Client: The target is HPA reductase from Betaproteobacteria: MSAQARPATLSDHTVVPVGFGRVSSEAFKAGMRRVAQGVAIASLARGSERAGLTISSFSSLCADPPRMLACISKTAGAFPFLQRGGNLAINVLAEGQEALALRFSSSSVKGDARFEVGRWETGESGAPVLDDALSVFDGRIKDIVDAGTHVIAVIDVLAVSGQGDKQALLYVDGRFASLATEGVG

The starting minibinder is: SGWRPDLEFDDKEYIRMLIRTIQDLTRALQRKIRQMEETGDNSPEAQAQAQNLRDRIQALLPLLPEALQ

Predicted structure:
């Protein structure tokens, strides 16, 4: 039995990383493949330049004050646009917006060229906002938390818009999907 | 794989996702048309649903590389 390294407690100087080497990346991804998630475009502007990427790693954080979070890869073209106090909108996609999801997912289409698909307006924050999205959460970045390969952007939501009669676009099992219309709540 | 927290695809993954999406929509359209034929449903709502699927497929087809069209 090998000696266990003493985990760092909540002492005054360190936070101990937990979980190093426990589950393989492949096993983690296999588990996540089964989780249905919404699909959104995270969009930002800086002057006349725009950046955006398709994500599924977004969530409400709290309602009072209204806050969301989104996870952004440090290698994404949009990453240099992230700054505290800067704009960021989360444009949640509806069923039927697969072309938008794919446009903003393509590594061969970069920067402002991504915005040639869809109708984009300037939101209250200055961020590009998608005209016919399921829901748009238009906000300002409150904090950026370094989480390794990604950062977590914490967003103060300034305005919300959307299309209340649409179904969400989902991503699960490596494909786009939607809710069945028969499901009686 | 197929799962990513950020949906950024390299060229191979992008084409695979694009083809898969077109195939899924095509099958959905075929099922809708078959349902309409079997039930005799030619209502404006049914026609609009079929047309919606056609429009979504048509929006994706130009994104395929020329060799695959």

Consultant: All structures and binding effects here are computed estimates, with no experimental test behind them.

Client: What does W3Y, in the binder's opening loop, do?

Consultant: It is predicted to bind more tightly and becomes the working design. Tyrosine gives up tryptophan's contacts with target Phe28 and Gln37, keeps Lys29, Met32 and Arg33, and adds Tyr171 and Gly174. It also hydrogen-bonds to the Met32 backbone, so a smaller ring with a hydroxyl may fit better.

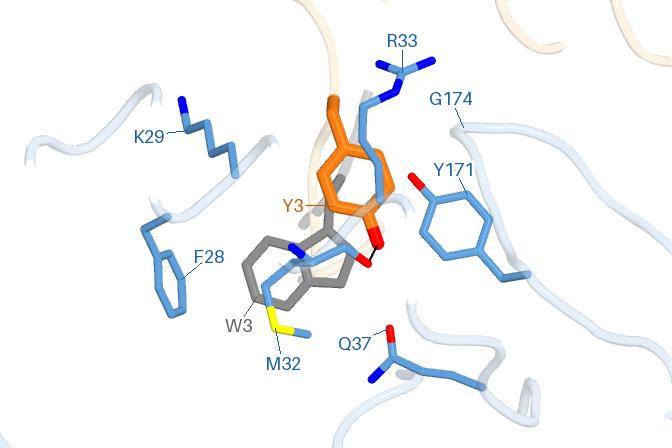
W3Y, with the old side chain gray, the new one orange, and target residues including Met32, Arg33 and Tyr171 blue. Dashes in these pictures mark polar contacts in a single prediction; the text follows the consensus of the predictions, so the two can differ.

Client: And D10N, further along that loop?

Consultant: It is predicted to be neutral, so Asp10 stays. Both side chains only graze target Ser107, suggesting the charge matters little.

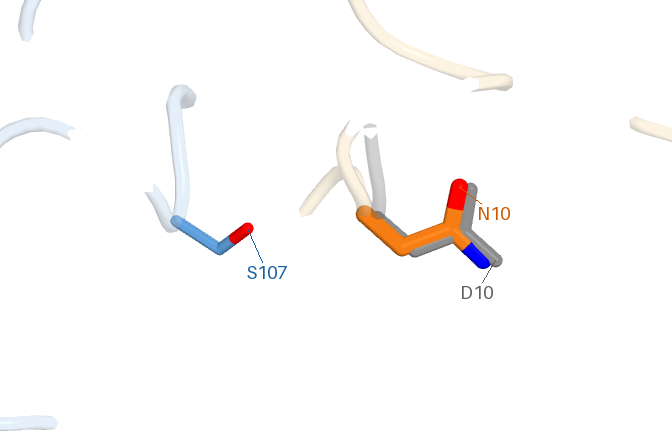
D10N beside target Ser107.

Client: What about L18T in the first helix?

Consultant: It scores level with the working design and is not kept. Threonine rests against target Leu102, which leucine only brushes, but the closer contact brings no evident gain.

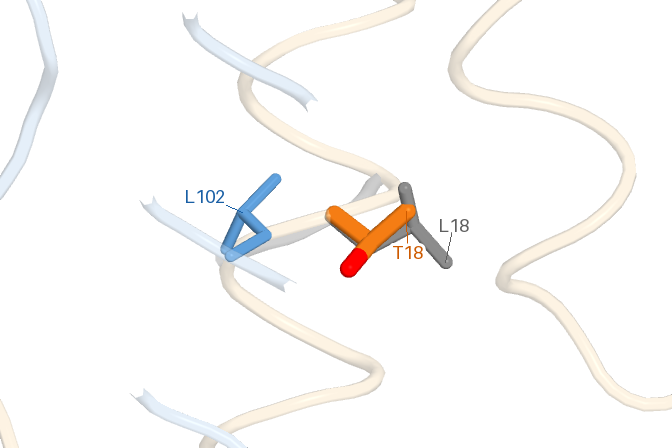
L18T beside target Leu102.

Client: How does Y3V fare?

Consultant: It is expected to hurt. Tyrosine's packing and hydrogen bond give way to a faint contact with target Met32. Valine is probably too short to span this patch.

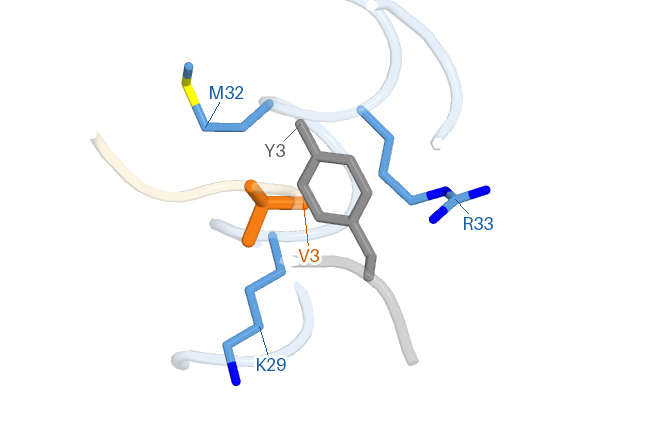
Y3V near target Lys29, Met32 and Arg33, with the old binder overlaid on the new pose.

Client: And Y14K, in the first helix?

Consultant: This candidate is predicted to bind more weakly. Tyrosine lies against target Leu102 and Ser106, whereas lysine hardly engages either. A flexible, charged chain seems a poor substitute for the ring's flat surface.

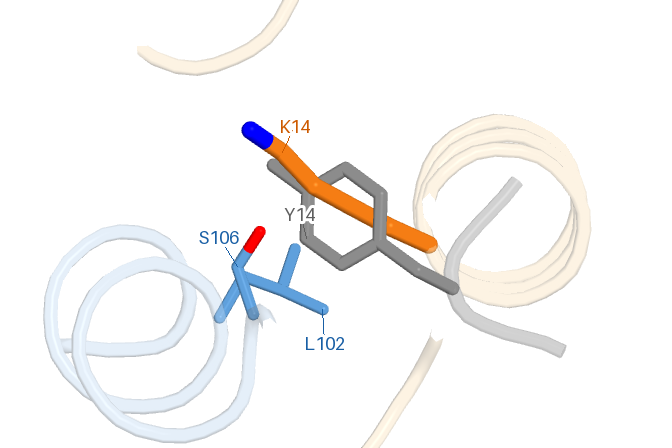
Y14K with target Leu102 and Ser106.

Client: What happens with F9V in the opening loop?

Consultant: It scores below the working design. Phenylalanine's packing against target Ser105 is replaced by backbone hydrogen bonds to Ser105 and Ser107, and binder Tyr3 loses some packing. Those bonds apparently cannot make up for the ring.

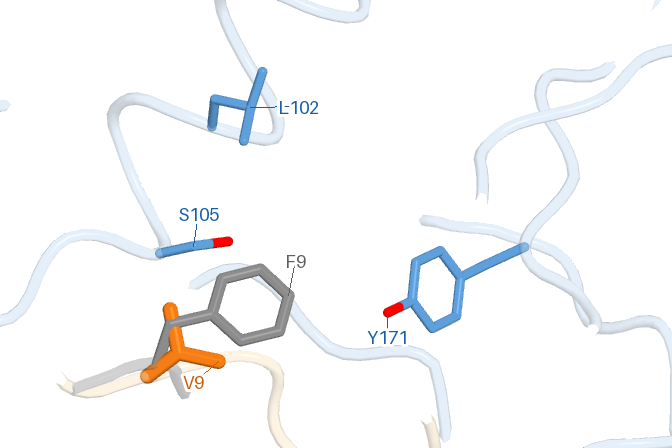
F9V with target Leu102, Ser105 and Tyr171.

Client: And R56P, in the second helix?

Consultant: Predicted binding is about the same, and Arg56 stays. Proline keeps the contact with target Gly96 but loses the salt bridges to Glu95 and Glu98. These may contribute little overall, as is common when water competes for charged groups.

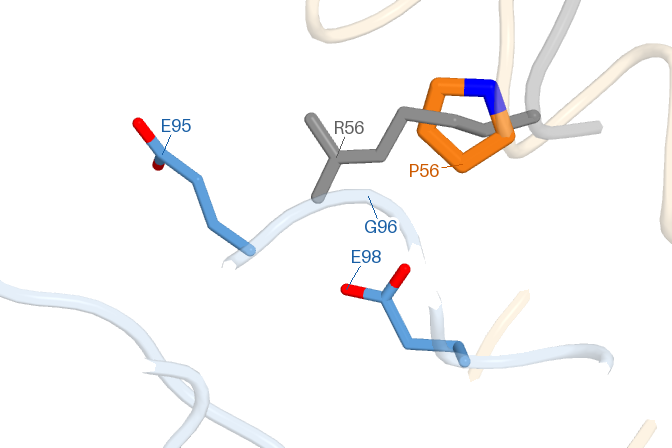
R56P with target Glu95, Gly96 and Glu98.

Client: What does R4M do in the opening loop?

Consultant: It is expected to make little difference and is not adopted. Either residue hydrogen-bonds to target Tyr171 through its backbone, which may explain the tolerance.

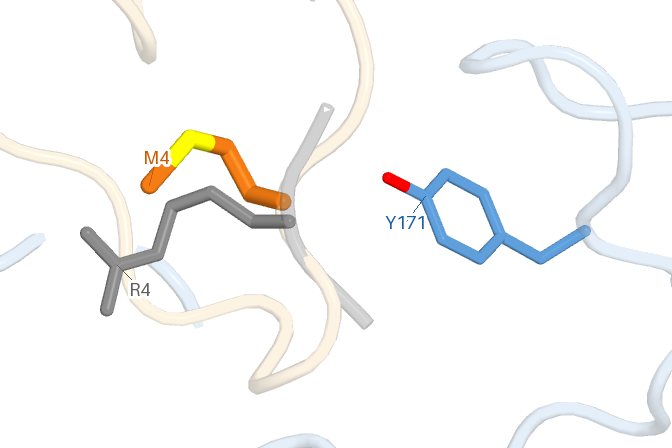
R4M beside target Tyr171.

Client: How about Y14N?

Consultant: It is predicted to be strongly deleterious. Asparagine still meets target Ser106, but trades packing against Leu102 for a hydrogen bond to its backbone. Binder Tyr3 loses contacts too. Covering the leucine's nonpolar surface seems worth more than the new bond.

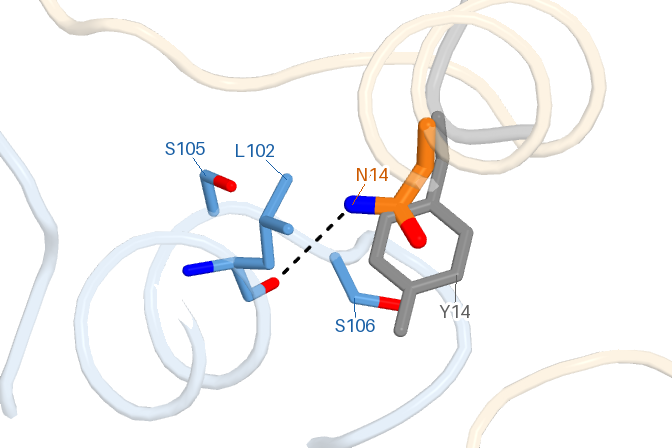
Y14N with target Leu102, Ser105 and Ser106.

Client: And D10L?

Consultant: It scores far below the working design. The faint contact with target Ser107 disappears, and binder Tyr3 parts from target Arg33, Tyr171 and Gly174. Since asparagine is tolerated, a small polar residue here may support the loop's shape.

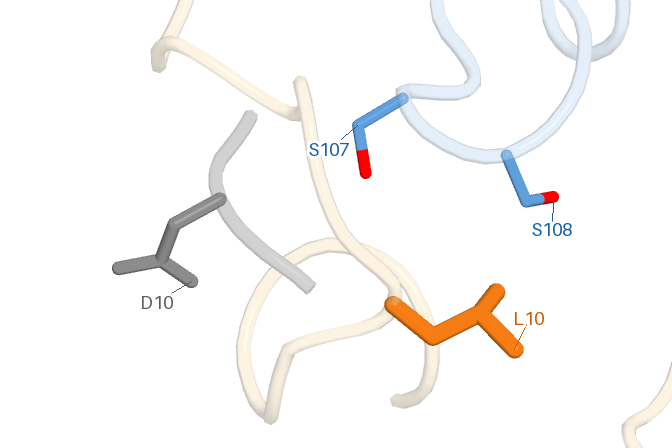
D10L near target Ser107 and Ser108, with the old binder overlaid on the new pose.

Client: What about Y14T?

Consultant: This mutation is expected to hurt. Threonine only skims target Ser105 and Ser106 and misses Leu102. As with lysine and asparagine, losing the ring's packing is the likely cost.

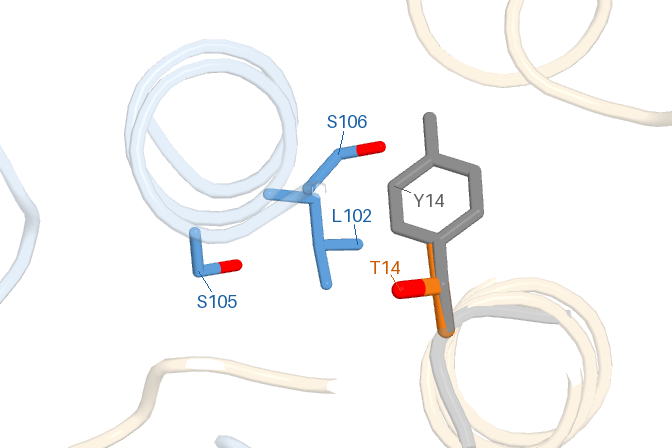
Y14T with target Leu102, Ser105 and Ser106.

Client: How does R4W compare?

Consultant: It is predicted to bind more weakly. Tryptophan reaches target Met32, Ser57 and Cys71, but the backbone bond to Tyr171 goes, as does binder Tyr3's packing against target Tyr171 and Gly174. Accommodating the bulky ring may displace the loop.

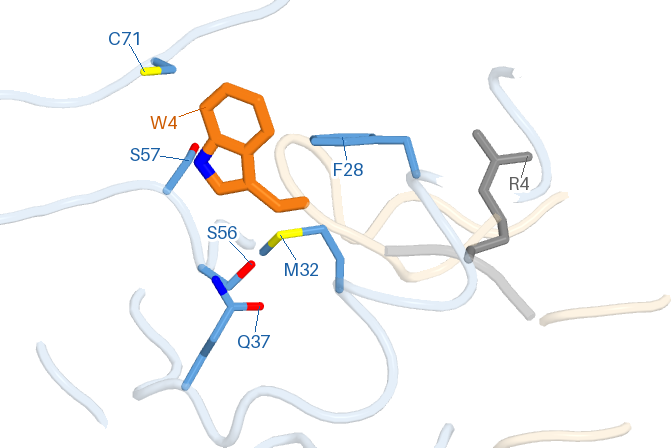
R4W near target Met32, Ser57 and Cys71, with the old binder overlaid on the new pose.

Client: And Y3M?

Consultant: It scores below the working design. Methionine holds none of tyrosine's contacts, and binder Arg4 loses its backbone bond to target Tyr171. Together with valine, this suggests that hydrophobicity alone is insufficient here.

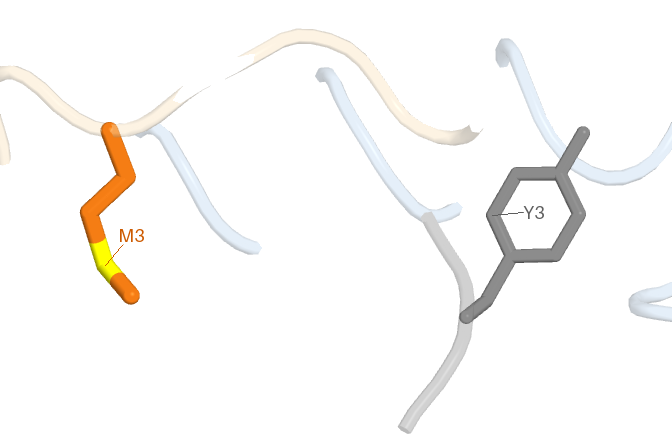
Y3M, with the old binder overlaid on the new pose and no target residue near enough to draw.

Client: How does T21V, in the first helix, fare?

Consultant: It is predicted to be deleterious, so Thr21 stays. Both side chains sit against target Glu98 and Phe176, so the local contacts do not explain the drop. Elsewhere, binder Tyr3 leaves target Gly174, and binder Pro5 and Asp11 lose their hydrogen bonds to target Ser56 and Ser107, respectively. Valine swaps threonine's hydroxyl for a methyl group, which may be less suitable beside a glutamate.

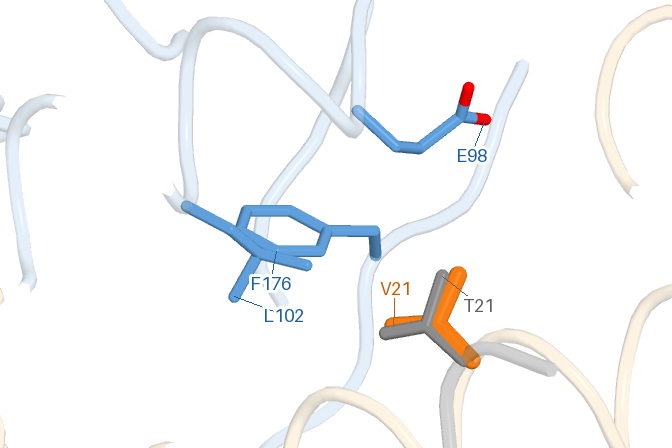
T21V with target Glu98, Leu102 and Phe176.

Client: What does P65A do in the second helix?

Consultant: It is expected to help, and joins W3Y in the working design. Neither proline nor alanine makes lasting contact with the target. However, binder Leu63 now rests against target Arg103, and binder Glu66 forms a salt bridge with it. Binder Phe9 gains contact with target Leu102, while binder Met17 loses some packing. Removing proline may let the helix end settle closer to the target.

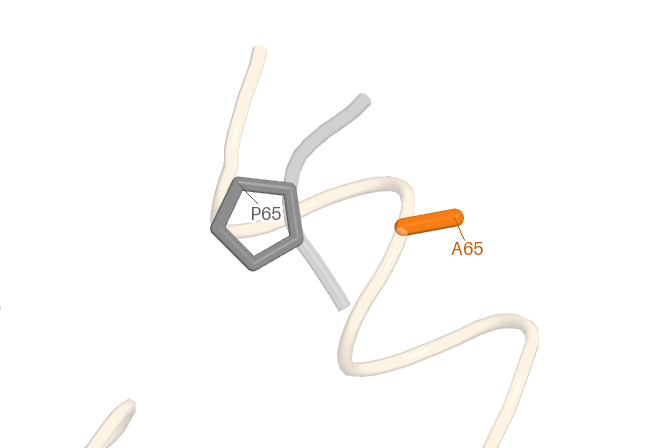
P65A, with the old binder overlaid on the new pose and no target residue near enough to draw.

Client: What about E8I in the opening loop?

Consultant: This candidate is predicted to bind much more weakly. Glutamate only brushes target Leu53, Ser73 and Ser105, whereas isoleucine settles against target Tyr171 and the binder shifts position. New contacts appear, including a salt bridge from binder Glu13 to target Arg33, but binder Tyr3 comes away from target Arg33, Tyr171 and Gly174. A nonpolar side chain here may draw the loop into a less favorable arrangement.

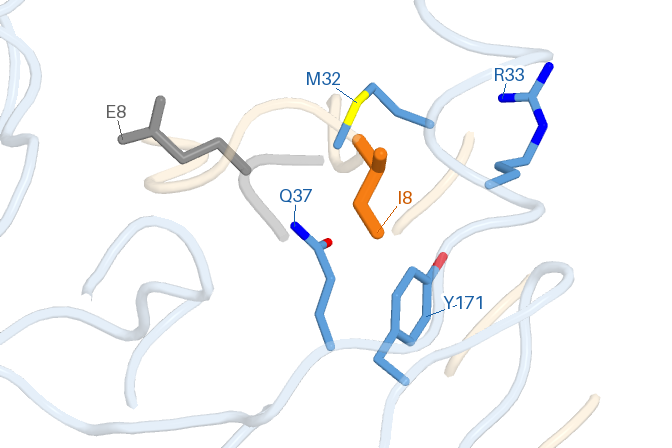
E8I near target Met32, Arg33, Gln37 and Tyr171, with the old binder overlaid on the new pose.

Client: And R4V?

Consultant: It is predicted to be neutral, and Arg4 stays. Like methionine, valine preserves the backbone hydrogen bond to target Tyr171, which again suggests that this bond matters more than the charge.

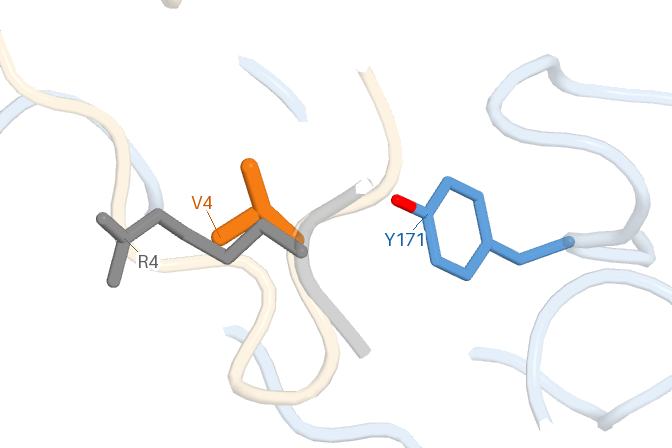
R4V beside target Tyr171.

Client: Which design comes out best overall?

Consultant: The one carrying W3Y and P65A, which scores far above the starting design and has a confidently predicted interface: SGYRPDLEFDDKEYIRMLIRTIQDLTRALQRKIRQMEETGDNSPEAQAQAQNLRDRIQALLPLLAEALQ

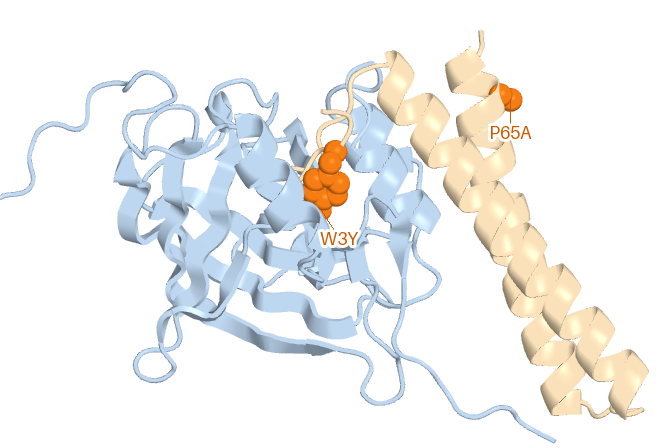
The final complex, with the target pale blue, the binder pale orange, and the side chains changed by W3Y and P65A as orange spheres.

Client: What does this target want from a binder?

Consultant: The predictions favor aromatic rings at three binder positions: Tyr3 against target Met32, Arg33 and Tyr171, Phe9 against target Leu102 and Ser105, and Tyr14 against target Leu102 and Ser106. Every nonaromatic replacement tried there is expected to hurt, and tyrosine is preferred to tryptophan at position 3. They also favor threonine at binder position 21 and alanine over proline at 65, which may help the second helix reach target Arg103.

Binder position 4 accepts arginine, methionine or valine, all of which keep the backbone bond to target Tyr171, but bulky tryptophan is disfavored. Positions 8 and 10 are best kept polar: although they hardly meet the target, the nonpolar replacements tried there carry large predicted penalties, and both loosen the packing of binder Tyr3.